The target, a bacterial HTH arsR-type domain-containing protein, presents a helical surface where aromatic and aliphatic side chains lie among charged ones. A binder faces the problem of covering the greasy parts without stranding those charges away from water.

Target sequence: MDEVFKALADASRRSLLDRLHARNGQTLLELCDGLAMTRQAVTKHLGILEDANLVTTLKHGREKLHYLNPVPIHEIGERWIRKFERSKLAALSELKRQLEKRDA

Starting sequence of the 92-residue minibinder: SEGDVKKLNPEEKKELRAFFDKELKKLAKMLEKIQEQMRKAREAGDEEELKRVKEKKEPLEDAMELAVLMLFSPEPELYIQGYEAAMAAVNQ

Co-folded model of the target and the binder:
Amino acid sequence: MDEVFKALADASRRSLLDRLHARNGQTLLELCDGLAMTRQAVTKHLGILEDANLVTTLKHGREKLHYLNPVPIHEIGERWIRKFERSKLAALSELKRQLEKRDA
Amino acid sequence: SEGDVKKLNPEEKKELRAFFDKELKKLAKMLEKIQEQMRKAREAGDEEELKRVKEKKEPLEDAMELAVLMLFSPEPELYIQGYEAAMAAVNQ
């Protein structure tokens, strides 16, 4: 989990994810095209994204293709929704208890 | 609809996302400091310090989850109140 947060905390890494979202299955050279970052910097960022499981790769011949993996972000959303539903139920239980006191 | 949550217009969403872009960087640095404190507590065998630092980590992780959801969700307005509560706990 901490690796996902660290990986997403950098705007350049988020820009790489946006590029993969727009067109999946890119090589390092394709991802570097039009960016202000060096090839070495992009390689380092992709490594961090791979370690966080936000990017997966497929080797096709001599080429390494990079793919967006949205699962870690989706899991964050699911965990938060479960927390929110528990908090909402607690608030409704408290409201019901207050209304019962007023009727007493 | 889900409908008691106030909808944000596109300009408001853009401003919110710009704010959370910077905020996520700050939160990530705070998490790094917490992790270093935990490492030092483990090396010293200081179980009370380790427990205290772990308790500080929890609201920080909640804030970071919500900041990520603010940046990537099509409905960031669902997470605003949770973020505010988490940051109140972080800032205690």

All structures and outcomes here are computed predictions, and no binding has been measured. Each substitution is made in the binder and is carried forward only if it scores above the running best.

Trial 1. The starting design has no reliable placement on the target, so its contacts are unknown. What does leucine 66 to tyrosine, in helix 2, do?

Result: Predicted binding is reduced. The placement stays uncertain, leaving no contacts to explain the loss.

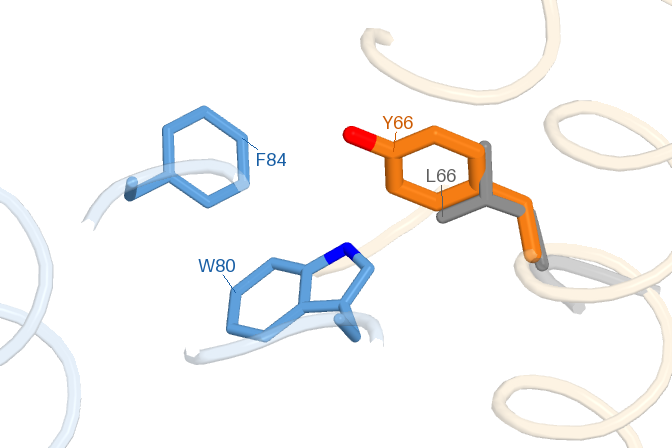
Leucine 66 to tyrosine near target Trp80 and Phe84, with the old binder laid onto the new pose, the old side chain gray, the new one orange and target residues blue. Dashes in these pictures mark polar contacts in a single prediction; the text goes by what most predictions agree on, which may be fewer bonds.

Trial 2. What about glutamate 32 to aspartate, in helix 1 of the same unplaced design?

Result: The variant scores above the start and becomes the running best. It has a credible pose, with Asp32 forming a salt bridge to target Lys6. The charge is the same, so the shorter side chain may simply position it better.

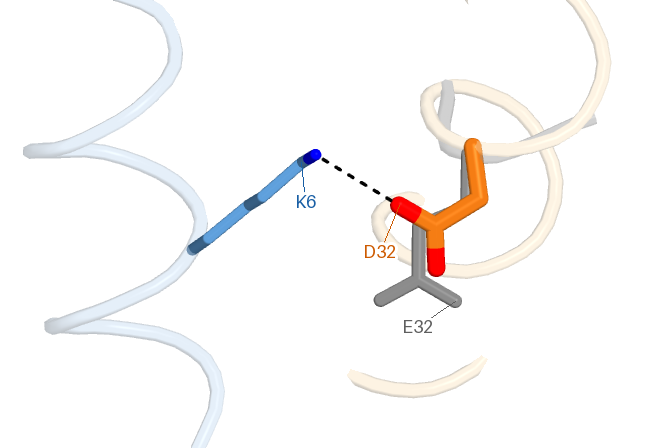
Glutamate 32 to aspartate, with target Lys6.

Trial 3. Binder Leu69, in helix 2, rests against target Ile76, Gly77 and Trp80. How does leucine 69 to proline fare?

Result: The predicted loss is large, and the pose becomes unreliable. Proline probably both distorts the helix and removes a well-fitted hydrophobic contact.

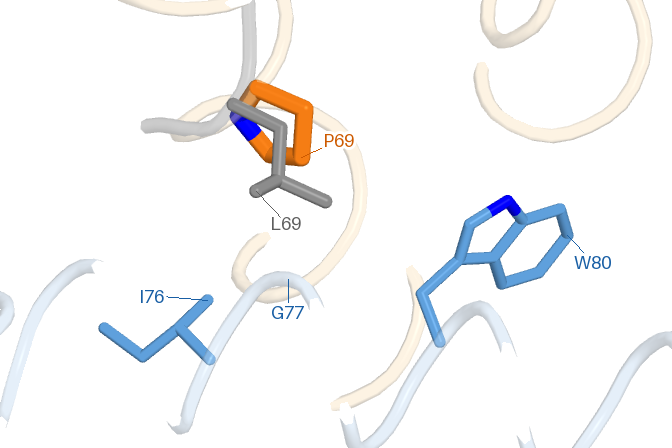
Leucine 69 to proline, with target Ile76, Gly77 and Trp80.

Trial 4. From helix 3, binder Tyr79 leans on target Trp80. What follows from tyrosine 79 to arginine?

Result: Predicted binding is greatly reduced, with no dependable placement. A flexible, charged side chain apparently cannot replace the ring beside the tryptophan.

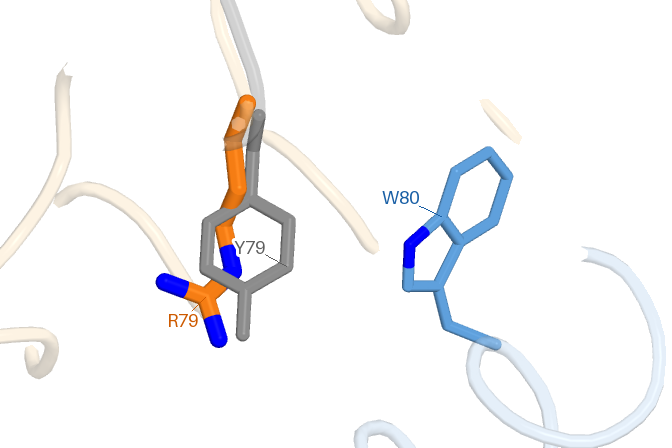
Tyrosine 79 to arginine beside target Trp80, with the variant laid onto the earlier design's pose.

Trial 5. In the running best, binder Leu66 also touches target Trp80. What is the effect of leucine 66 to phenylalanine?

Result: It scores far below the running best, and the pose is uncertain. Together with the tyrosine variant, this suggests there is too little room for a ring.

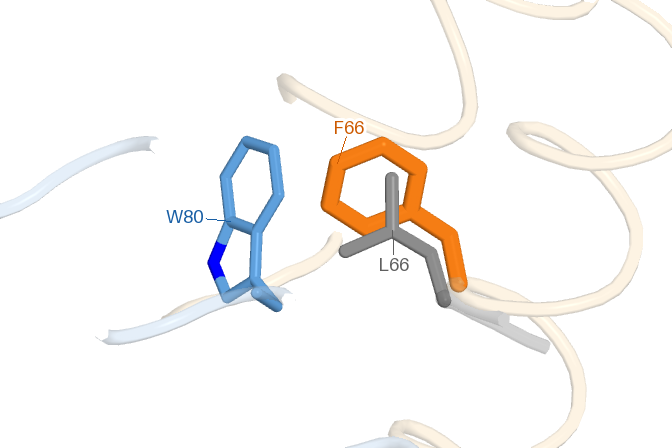
Leucine 66 to phenylalanine, with target Trp80.

Trial 6. Binder Glu65, in helix 2, lies against target Phe5 and Ile76 and forms salt bridges with target Arg79 and Lys83. What happens with glutamate 65 to serine?

Result: Predicted binding is essentially unchanged, and Glu65 stays. Ser65 retains only the Phe5 contact. Elsewhere, binder Val68 parts from target Phe5, and binder Arg17 loses its salt bridge to target Asp18. The contacts do not explain why so much can go at so little cost.

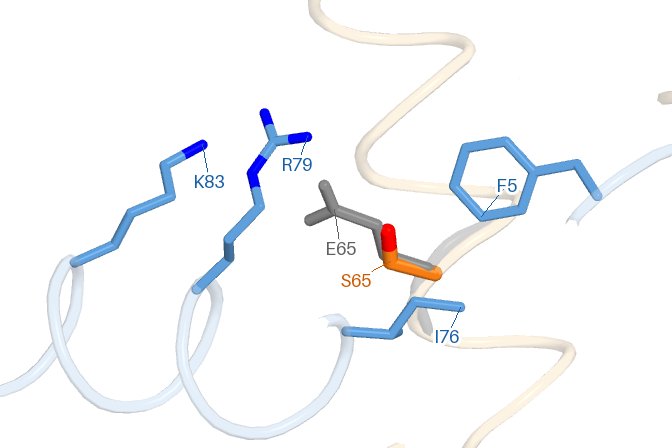
Glutamate 65 to serine, with target Phe5, Ile76, Arg79 and Lys83.

Trial 7. Binder Asp21, in helix 1, makes a salt bridge with target Arg14. How does aspartate 21 to isoleucine compare?

Result: It is predicted to be strongly deleterious, and the binder no longer docks convincingly. Isoleucine cannot pair with the arginine's charge, a likely cause.

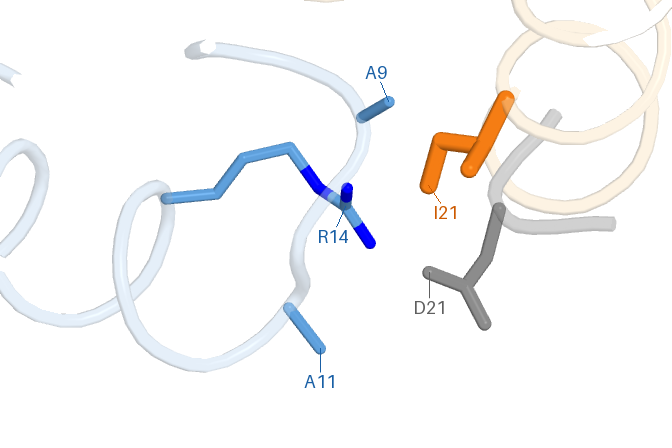
Aspartate 21 to isoleucine, with target Ala9, Ala11 and Arg14.

Trial 8. Binder Asp62, in helix 2, pairs with the charge of target Lys83. What does aspartate 62 to glycine do?

Result: Predicted binding is reduced and the placement becomes doubtful. Glycine removes the carboxylate and may also loosen the helix.

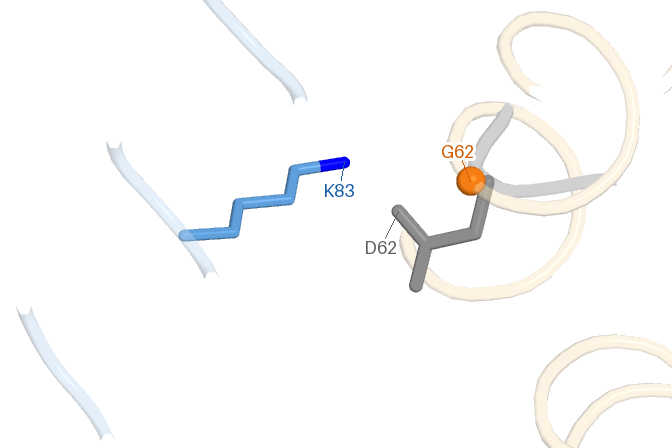
Aspartate 62 to glycine, with target Lys83.

Trial 9. Binder Leu31, in helix 1, sits against target Asp2 and Lys6. What comes of leucine 31 to methionine?

Result: The variant scores below the running best and lacks a trustworthy pose. Both residues are hydrophobic, so leucine's branched, less flexible shape may be what matters.

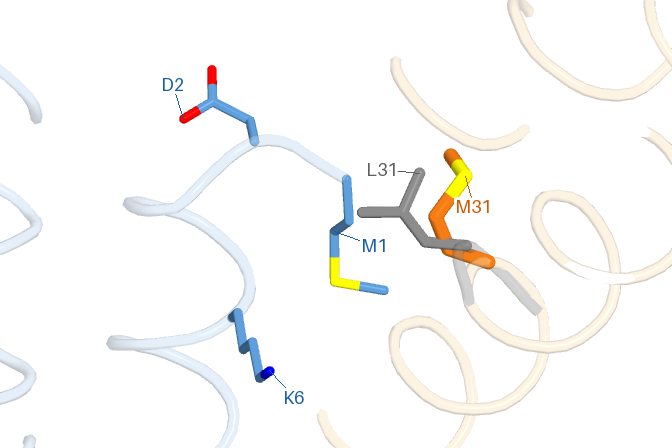
Leucine 31 to methionine, with target Met1, Asp2 and Lys6.

Trial 10. How does leucine 69 to tyrosine fare, where the leucine meets target Ile76, Gly77 and Trp80?

Result: Predicted binding is sharply reduced, with no clear docking. The shallow space over the target's glycine probably fits leucine but not a longer, rigid ring.

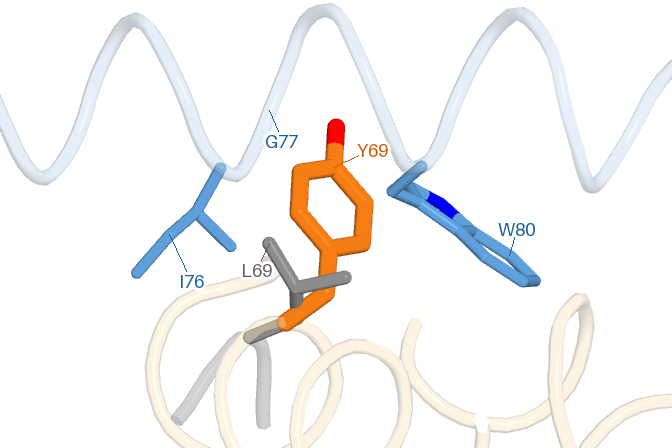
Leucine 69 to tyrosine, with target Ile76, Gly77 and Trp80.

Trial 11. Binder Leu24, in helix 1, contacts target Ala9. What is the effect of leucine 24 to proline?

Result: There is a predicted loss, and the pose is unsettled. Proline lacks the backbone hydrogen needed for helical hydrogen bonding, so it may disturb helix 1 as well as the contact.

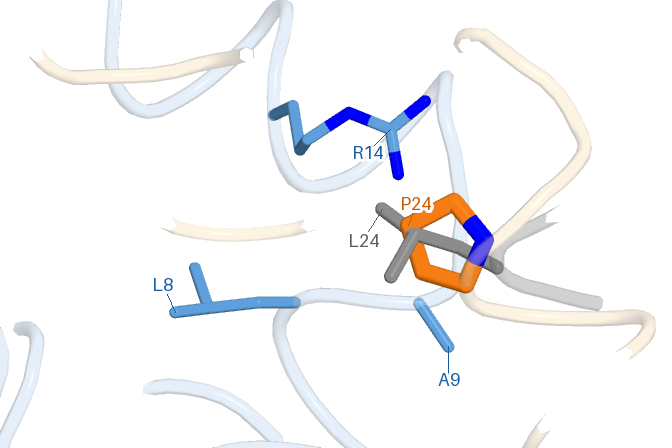
Leucine 24 to proline, with target Leu8, Ala9 and Arg14.

Trial 12. With binder Leu69 still against target Ile76, Gly77 and Trp80, what about leucine 69 to aspartate?

Result: It scores far below the running best and cannot be placed reliably. Burying a charge on this nonpolar patch is likely costly. Proline, tyrosine and aspartate together point to a need for leucine's shape as well as its greasiness.

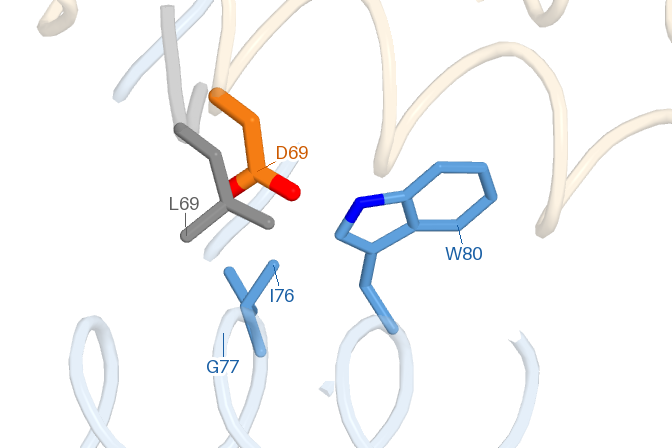
Leucine 69 to aspartate, with target Ile76, Gly77 and Trp80.

Trial 13. Binder Met64, in helix 2, touches target Phe5. What follows from methionine 64 to isoleucine?

Result: The substitution is predicted to be deleterious. Ile64 still reaches Phe5, and target Trp80 gains packing from binder Asp62 and a hydrogen bond from binder Glu65. However, binder Leu31 leaves target Asp2, and the salt bridges from binder Asp32 and Arg17 to target Lys6 and Asp18, respectively, disappear. Branching near the backbone may shift the binder at the expense of helix 1.

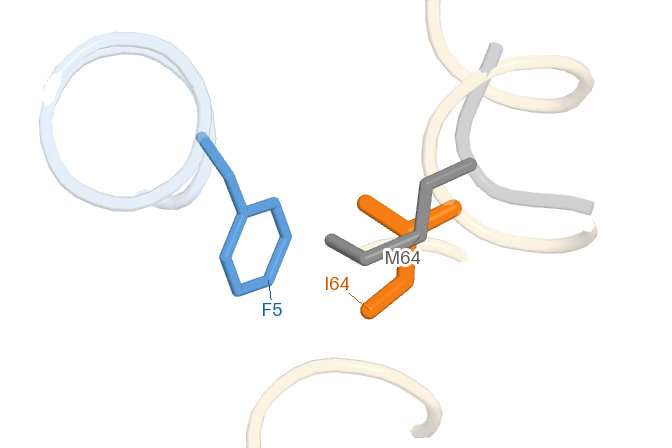
Methionine 64 to isoleucine, with target Phe5.

Trial 14. Binder Ala28, in helix 1, only grazes target Ala9. How does alanine 28 to valine compare?

Result: A large predicted gain makes this the running best. Val28 nestles against target Phe5, Lys6 and Ala9. New packing also joins binder Asp21 to target Arg14, binder Lys25 to target Ala9, and binder Asp62 to target Trp80, although binder Arg17 loses its bridge to target Asp18. Valine's extra carbons probably fill a gap and seat the helix more snugly.

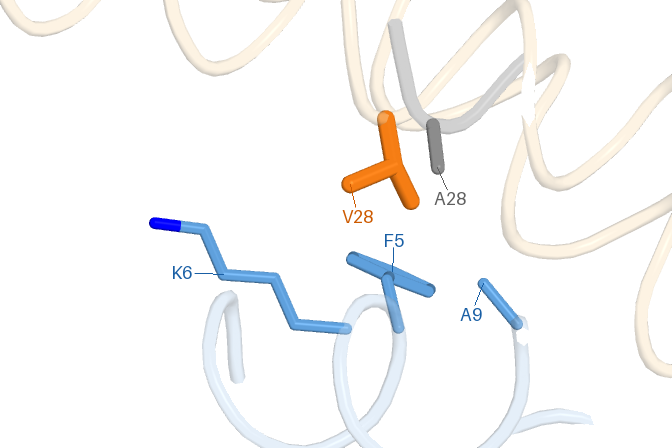
Alanine 28 to valine, with target Phe5, Lys6 and Ala9.

Trial 15. Binder Leu66 still lies against target Trp80. What happens with leucine 66 to glycine?

Result: Predicted binding is improved, and Gly66 joins Asp32 and Val28 in the running best. The glycine hardly reaches Trp80, and binder Asp62 stops packing there, so the contacts offer no direct explanation. Relief of crowding would fit both this gain and the losses with tyrosine and phenylalanine.

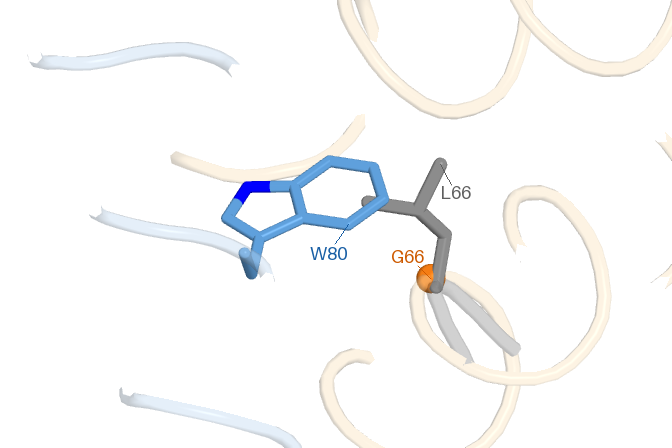
Leucine 66 to glycine, with target Trp80.

Trial 16. Binder Tyr79 remains in contact with target Trp80. What does tyrosine 79 to valine do?

Result: The variant scores below the running best, although Val79 still touches Trp80. Since arginine also loses here, a broad aromatic face probably suits the tryptophan better than either replacement.

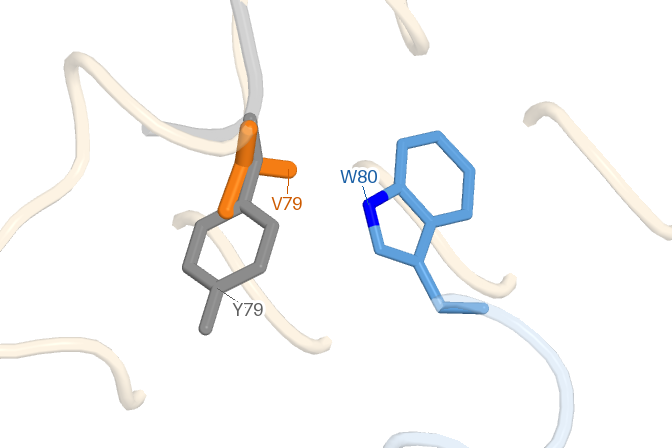
Tyrosine 79 to valine, with target Trp80.

Trial 17. Binder Val28 contacts target Phe5, Lys6 and Ala9. What comes of valine 28 to glycine?

Result: The predicted loss is large. Gly28 merely brushes Ala9, much as alanine does, which supports the idea that this space needs filling.

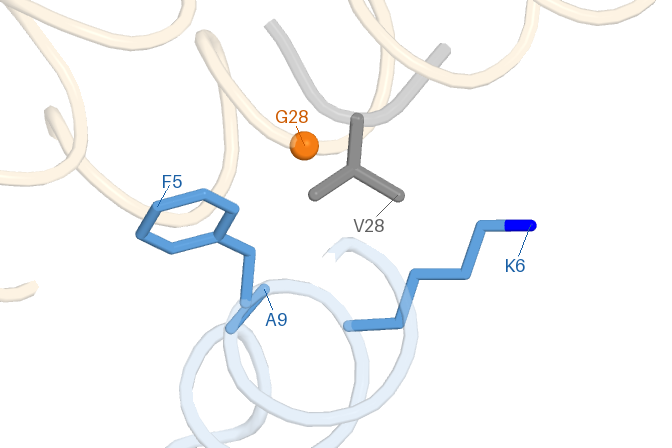
Valine 28 to glycine, with target Phe5, Lys6 and Ala9.

The overall best is the design from trial 15, which scores far above the start and has a confidently predicted interface. It carries glutamate 32 to aspartate, alanine 28 to valine and leucine 66 to glycine.

Final sequence: SEGDVKKLNPEEKKELRAFFDKELKKLVKMLDKIQEQMRKAREAGDEEELKRVKEKKEPLEDAMEGAVLMLFSPEPELYIQGYEAAMAAVNQ

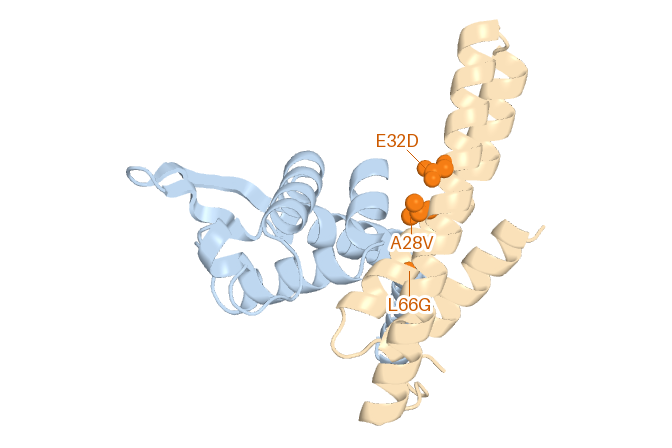
The whole final complex, with the target pale blue, the binder pale orange and the side chains that differ from the start as orange spheres.

Against this target, the predictions favor a closely fitted hydrophobic center. On the binder, that means valine at 28 against target Phe5, Lys6 and Ala9, leucine at 69 against target Ile76, Gly77 and Trp80, and tyrosine at 79 beside that tryptophan. Binder Leu24, Leu31 and Met64 are each preferred to the one alternative tried. Binder Val68, Leu71 and Phe72 extend the modelled packing but are untested.

Around this center, the predictions favor aspartates at binder positions 21, 32 and 62, facing target Arg14, Lys6 and Lys83, whereas the salt bridges of binder Glu65 appear dispensable. Binder position 66 does best when small. The binder choices to avoid are proline at 24 or 69, aromatic rings at 66 or 69, aspartate at 69, arginine or valine at 79, and anything too small to fill the space at 28.